Side-chain replacements in a nanobody designed against ThiS

The target was the sulfur carrier protein ThiS from Geomicrobium.

Target sequence: MNIIINQKNHNIPDSVSSIQELRRHFNLLTTNVMIEHNGVALTADQQGHIQLESGDKIEIVRFVGGG

Starting nanobody, numbered sequentially rather than by an antibody scheme: QVQLVESGGGPVEAGGSLRLSCAASGRTVSNYAMAWFRQAPGKEREFLSVLLRGGSSFSIADSVKGRFTMSRDPAKITVYLQMNGLKPEDTAVYYCAASDRTTTVIEIGVGSFDDWGQGTQVTVSS

The two are predicted to dock like this:
């Protein structure tokens, strides 16, 4: 399926069907990321329940803090 | 590239409130991740809050958690920073910044933003 991450198209396997699986696909399971799905900020619990559909718009950010 | 202009700064007494505005040059801000930073004298620029392209905001600065709220107007050409319960340590120049980056993960830091306003001074008296 094709989804949009940070305004860029990504073609991902149809087996990657949740936000949690999407994080696994991009090796983000151990990274503290903030995720917005179609305009909605996700809690950690929601990441396991939200199902992906073609054309979904995802924003993924992390803070690179510490100065 | 987008030109950003901050406004709404000024003197305020401790415990007071201010709302800062950041106007883009007639362009909608929905194409950008928009952020507020501040820089106190002698300190590095500090990230405060980011507004993502879908309208959600995140704040990770512990010193302002629960006091500052970022939003945007319905026309999506202006973003705001609502600042409540102001303290003397909030005295700084406040900057608006924009990023149109499309990497799979956007790292939120000073180096991730290419467009900056000139800043607006906030001075909190005790």
């Amino acid at each position: 399926m094709n989804i949009i991450i940070n305004q860029k198209n990504h073609n991902i396997p149809d087996s990657v069907s949740s936000i949690q699986e999407l994080r696994r696909h991009f090796n983000l399971l151990t990274t503290n990321v903030m995720i917005e799905h179609n305009g909605v900020a996700l809690t950690a619990d929601q990441q396991g329940h939200i199902q992906l559909e073609s054309g979904d718009k995802i924003e993924i950010v992390r803070f690179v803090g510490g100065g | 590239q987008v030109q950003l202009v901050e406004s709404g700064g000024g003197p305020v007494e401790a415990g007071g409130s201010l709302r800062l505005s950041c106007a883009a040059s007639g362009r909608t801000v929905s194409n950008y991740a928009m952020a507020w930073f501040r820089q106190a004298p002698g300190k590095e620029r500090e990230f405060l809050s980011v507004l993502l392209r879908g309208g959600s905001s995140f704040s990770i600065a512990d010193s302002v958690k629960g006091r500052f709220t970022m939003s945007r107007d319905p026309a999506k050409i202006t973003v705001y920073l609502q600042m409540n319960g102001l303290k003397p340590e909030d005295t700084a120049v406040y900057y608006c910044a924009a990023s149109d980056r499309t990497t799979t993960v956007i790292e939120i830091g000073v180096g991730s933003f290419d467009d900056w306003g000139q800043g607006t001074q906030v001075t909190v008296s005790s």

No binding was measured; every structure and effect described here was predicted.

1. The first variant, with T to L at position 104 and I to L at position 108 of the binder, was flagged as probably tighter than the starting design. In the binder's CDR3 loop, L104 kept the backbone hydrogen bond to target N6 and the contact with target F26, and also reached target I5, suggesting that a larger nonpolar side chain suited this patch. L108 retained the backbone pairing with target R62 and V64 but stopped packing against R62, while binder V105 lost contact with target I60, V61 and R62. This variant became the baseline.

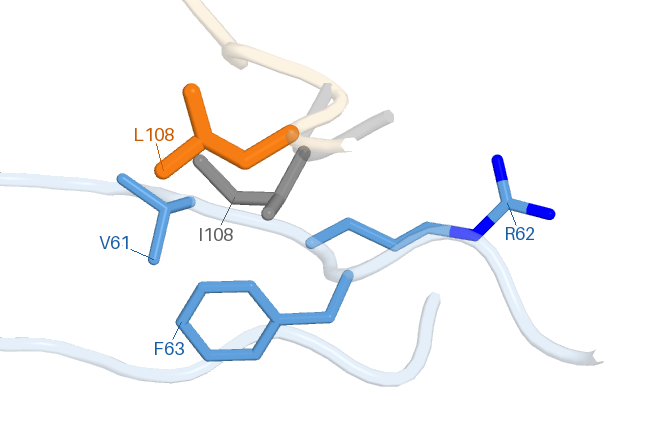
I to L at position 108 beside target V61, R62 and F63, with the old side chain gray, the new one orange and target residues blue. Only one of the repeated predictions is pictured each time, with dashes for its possible hydrogen bonds; the text goes by what most predictions agree on, which may be fewer bonds.

2. In the presence of N to L at position 31 and T to V at position 103, predicted binding appeared greatly diminished. N31 had grazed target Q7, and the backbone of T103 had hydrogen-bonded to target N6. Both replacements removed polar groups near a polar target loop, but no reliable pose emerged to support that explanation.

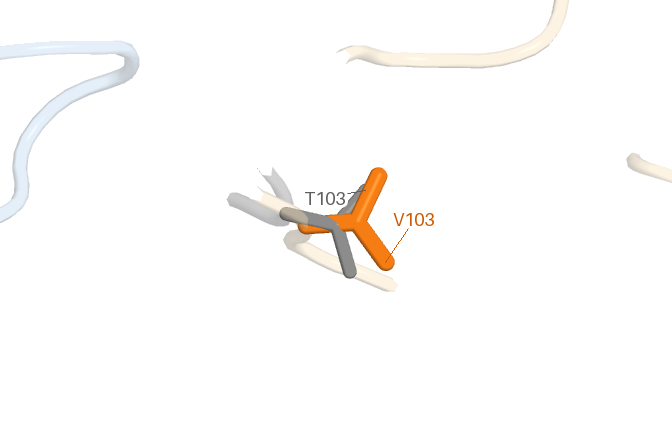
T to V at position 103, with no target residue near enough to draw.

3. As far as modelled binding went, G to H at position 54 with F to I at position 58 was detrimental. The backbone of G54 had bonded to target E36, and F58 had rested against target M34, A41 and F63. The variant could not be placed with confidence; losing either glycine's flexibility or the broad aromatic ring may have mattered.

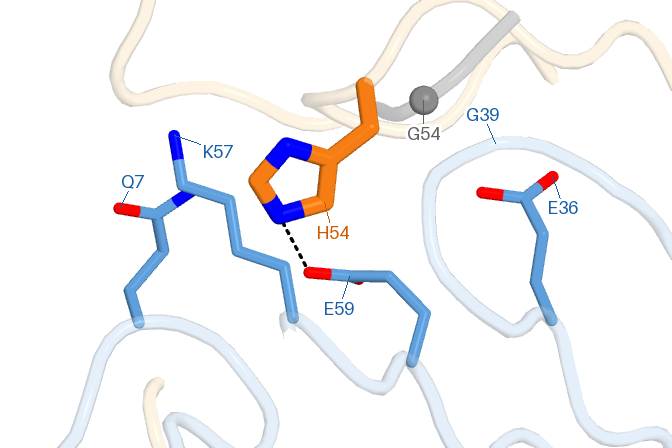
G to H at position 54, near target E36, G39 and E59.

4. In essence, L to I at position 52 and T to K at position 102 pushed predicted binding sharply downward. L52 had contacted target E36 and V61, and T102 had lain against target K8. The new pose was uncertain, but adjacent lysines could have repelled each other, and isoleucine's branching near the backbone may have fitted poorly.

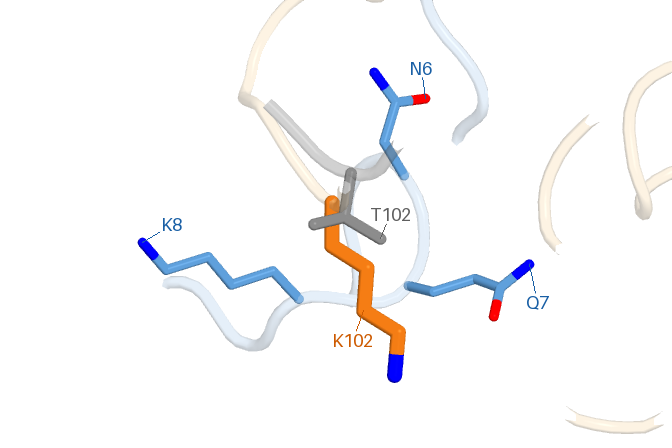
T to K at position 102, with target N6, Q7 and K8.

5. Combining L to R at position 52 with R to K at position 53 yielded a binder expected to grip far less firmly than the baseline. R53 had formed a salt bridge with target E59 and a hydrogen bond to target Q7. No dependable pose was obtained. Lysine perhaps could not serve both partners, while R52 would have brought charge toward the nonpolar target V61.

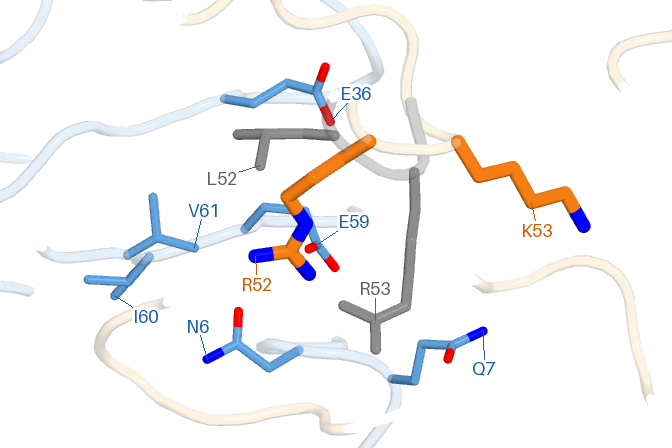
L to R at position 52 and R to K at position 53, laid onto the earlier pose near target Q7, E36, E59 and V61.

6. The variant with F to D at position 58 and T to S at position 102 was predicted to be much looser than the baseline. Its placement was unresolved. A carboxylate was probably a poor substitute for the ring covering target M34, A41 and F63, and serine offered less surface to target K8.

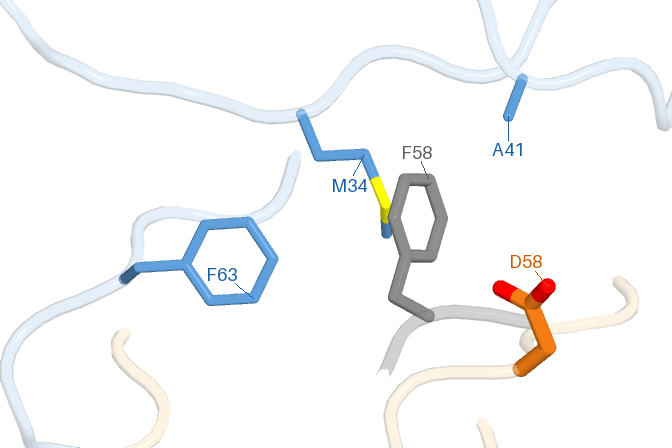
F to D at position 58, facing target M34, A41 and F63.

7. With L to F at position 104 and V to P at position 105 present, computed binding appeared diminished. L104 had fitted against target I5 and F26, and V105 against target L28. No trustworthy pose resulted, but the ring may have been too bulky, or proline may have distorted the stretch of CDR3 that paired with the target backbone.

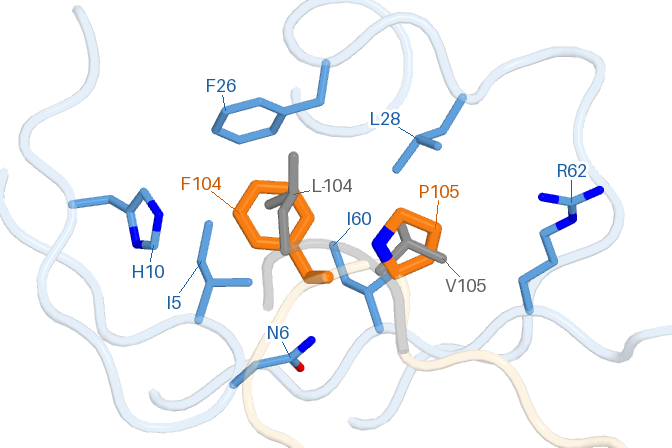
L to F at position 104 and V to P at position 105, among target I5, F26 and L28.

8. For predicted binding, R to E at position 53 with L to V at position 108 was strongly detrimental. The new contacts could not be established. Charge reversal plausibly turned attraction to target E59 into repulsion, and the shorter valine may have covered target V61 and F63 less well.

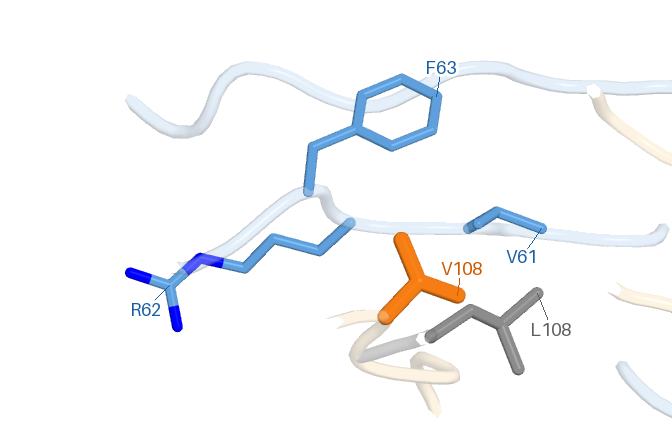
L to V at position 108, beside target V61, R62 and F63.

9. Together, N to T at position 31 and L to D at position 104 drove modelled binding steeply downward. No convincing pose was found. Because N31 had only brushed target Q7, the likelier cause was the charge introduced where L104 had met the hydrophobic target I5 and F26.

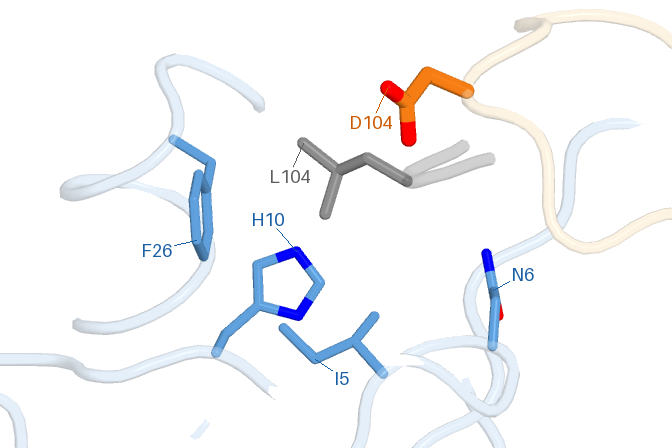
L to D at position 104, superimposed on the earlier pose with target I5, N6, H10 and F26.

10. Introducing N to S at position 31 and I to V at position 106 gave a binder predicted to grip more firmly than the baseline. S31 remained marginal to target Q7, and V106 preserved the contact with target N6 and backbone bonds to target I60 and R62. Binder T102 gained target N6 and V105 regained target I60 and V61, although S56 stopped packing against target A41. The smaller valine may have let its neighbours settle closer. Both replacements were carried forward.

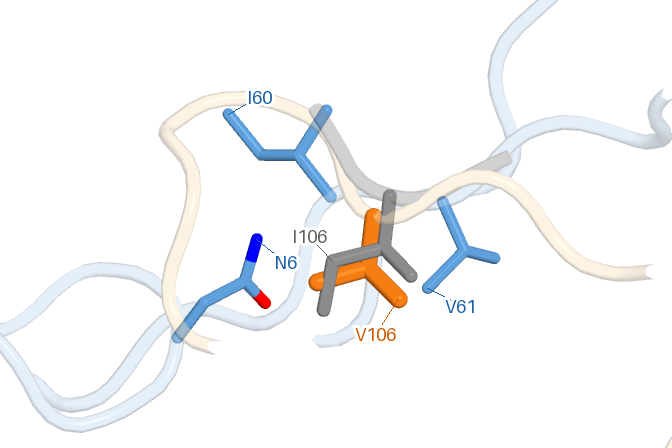
I to V at position 106, with target N6, I60 and V61.

11. The pair A to H at position 33 and M to V at position 34 was flagged as probably tighter than the baseline. Neither original CDR1 residue had steadily contacted the target; H33 now skimmed target E59 and V61, while V34 stayed apart. S31 gained a backbone hydrogen bond to target Q7, whereas L52 packing and the G54 and G55 backbone bonds to target E36 were lost. These mixed changes did not clearly explain the gain. The variant became the baseline.

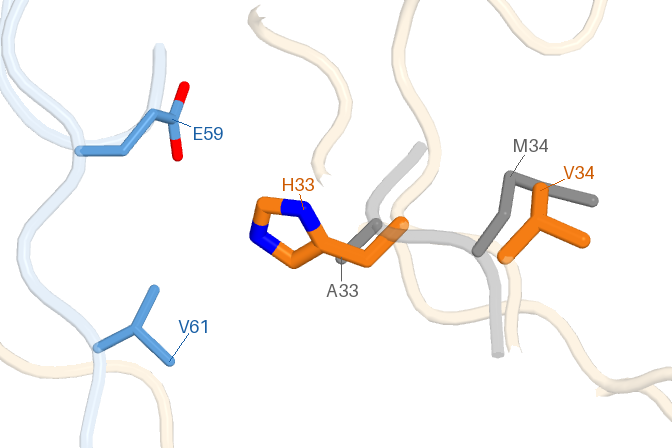
A to H at position 33 and M to V at position 34, with target E59 and V61.

12. In the presence of H to Y at position 33 and E to D at position 107, modelled binding appeared much reduced. Y33 hydrogen-bonded to target E59 and lay against it and V61. D107 kept the salt bridge to target R62 but no longer packed against it. S31 lost its bond to target Q7, while L52 and G54 recovered target E36. The contacts did not account for so large a decline.

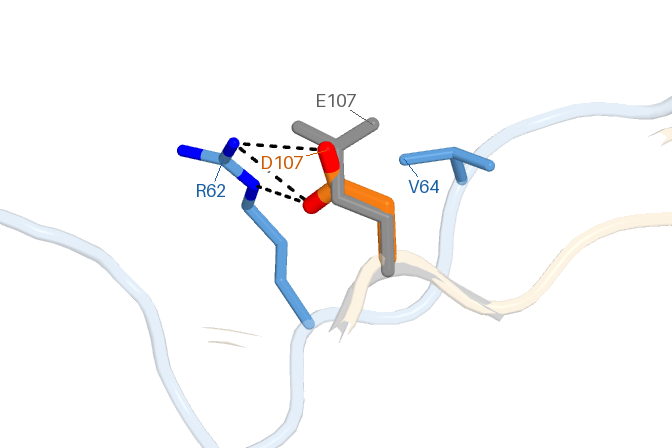
E to D at position 107, beside target R62 and V64.

13. As far as computed binding was concerned, T to D at position 103 with E to V at position 107 was beneficial. D103 maintained the backbone bond to target N6. V107 gave up the salt bridge and packing with target R62 but stayed against target V64, a natural nonpolar partner. The bridge therefore seemed dispensable, though either replacement could have supplied the gain. Both were retained.

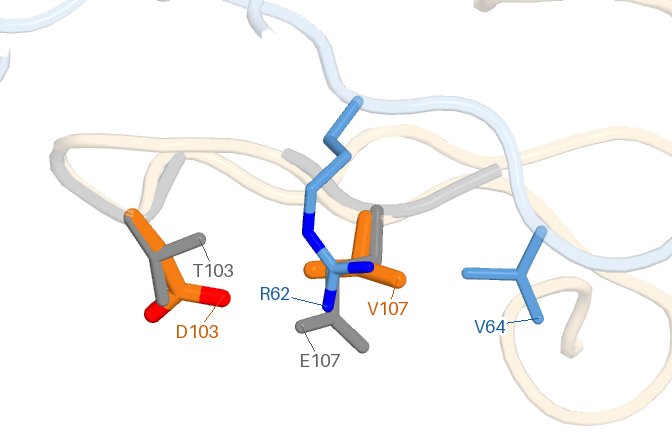
E to V at position 107 and T to D at position 103, with target R62 and V64.

14. Overall, D to S at position 100 and V to I at position 106 pushed expected binding far downward. S100 lost a faint contact with target Q7, and I106 made the same contacts as valine, leaving the decline unexplained. As in variant 10, the design with V106 fared better, but neither comparison isolated it.

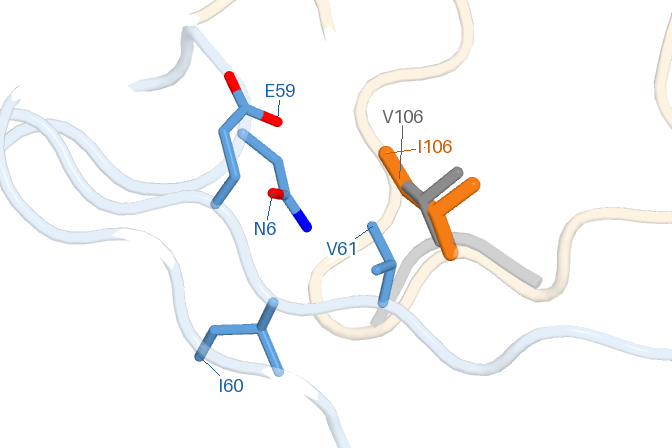
V to I at position 106, near target N6, E59, I60 and V61.

15. Pairing F to Y at position 58 with G to D at position 109 produced a binder modelled to hold much less firmly than the baseline. Y58 kept target M34 and F63 but lost A41, and D109, like glycine, scarcely reached target V64. The hydroxyl may have suited the nonpolar patch poorly, or CDR3 may have needed glycine's flexibility.

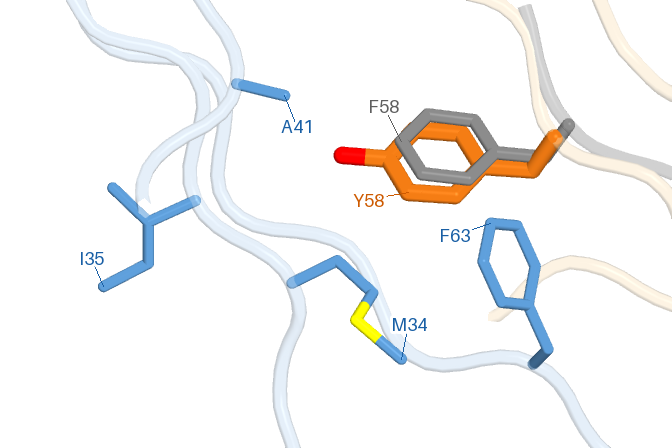
F to Y at position 58, facing target M34, A41 and F63.

16. The variant with S to G at position 31 and V to T at position 105 was flagged as probably far looser than the baseline. G31 kept the backbone bond to target Q7. T105 traded packing against target L28 and I60 for a backbone bond to target R62, while L104 and V106 lost their bonds to target N6 and I60, respectively. Despite new contacts elsewhere, a hydroxyl at this hydrophobic site seemingly disturbed the backbone pairing.

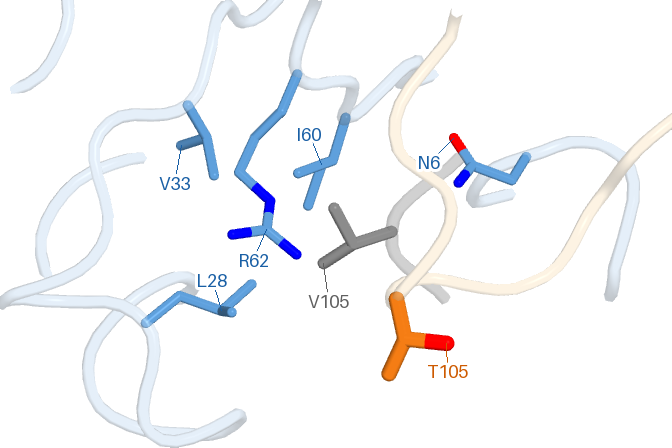
V to T at position 105, among target L28, V33, I60 and R62.

17. With L to T at position 52 and G to D at position 54, predicted binding appeared severely diminished. In the baseline, L52 contacted target M34 and G54 lay at the edge of target E36 and G39. The variant had no reliable pose; reduced nonpolar surface and repulsion from target E36 were both plausible causes.

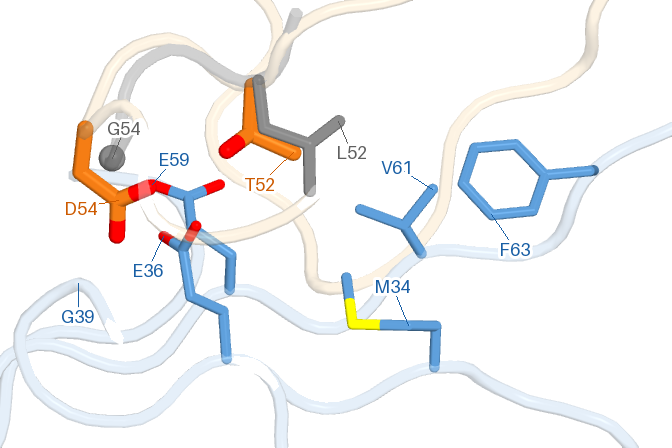
L to T at position 52 and G to D at position 54, laid onto the earlier pose near target M34, E36, G39 and V61.

18. In terms of predicted binding, S to N at position 31 with S to E at position 112 was beneficial. The restored N31 only grazed target Q7, giving up serine's backbone bond, and position 112 had no steady target contact before or after. The contacts offered no explanation for the gain. Both replacements entered the baseline.

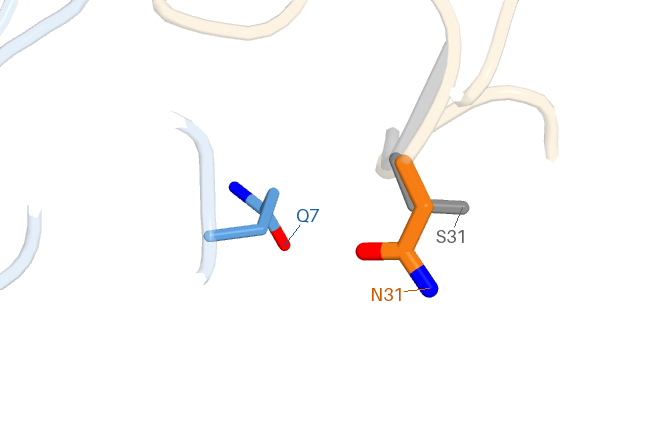
S to N at position 31, beside target Q7.

19. Essentially, L to V at position 52 and G to N at position 55 sent computed binding sharply downward. L52 had leaned on target V61, and G55 had lightly touched target E36. The pose was uncertain, but valine may have been too short, or asparagine may have strained the CDR2 turn.

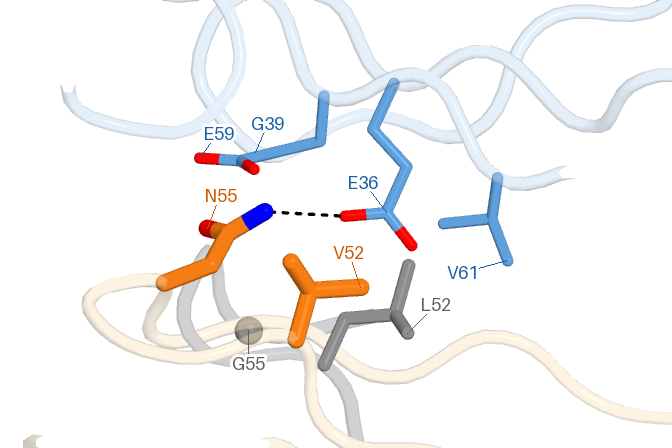
L to V at position 52 and G to N at position 55, near target E36, G39, E59 and V61.

Variant 18 was the best design overall and was predicted to bind far better than the starting nanobody.

Final sequence: QVQLVESGGGPVEAGGSLRLSCAASGRTVSNYHVAWFRQAPGKEREFLSVLLRGGSSFSIADSVKGRFTMSRDPAKITVYLQMNGLKPEDTAVYYCAASDRTDLVVVLGVGEFDDWGQGTQVTVSS

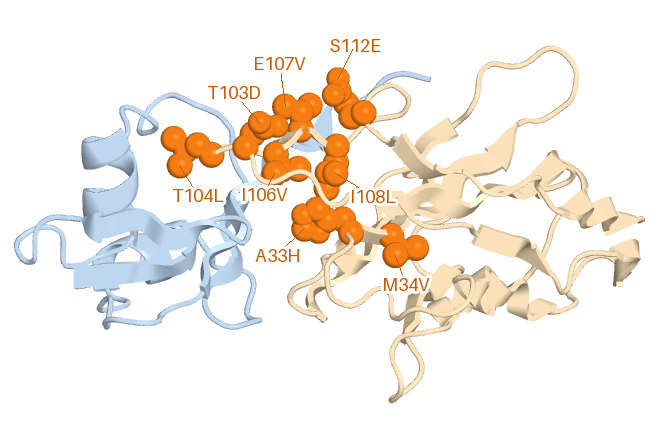
The final complex, with the target pale blue, the binder pale orange and side chains that differ from the start as orange spheres.

The predictions favored a CDR3 whose backbone bonded to target N6 through positions 103 and 104, and paired with target I60, R62 and V64 through positions 106 and 108. Its preferred side chains from 104 to 108 were aliphatic: L104 against target I5 and F26, V105 against target L28, V33 and I60, a compact V106 by target N6, V107 by target R62 and V64, and L108 over target V61 and F63. In CDR2 they favored L52 against target V61, a positive R53 opposite target E59, and F58 over target M34, A41 and F63. Binder S56, never varied, supplied hydrogen bonds to target E36, G39 and A41, while H33 in CDR1 rested against target E59.

The predictions disfavored variants with polar or charged groups at binder positions 58, 104 or 105, like charges facing target K8, E36 or E59, proline at position 105, or any replacement of binder L52, G54, G55 or G109. Because replacements always came in pairs, each of these single-position preferences remained an inference.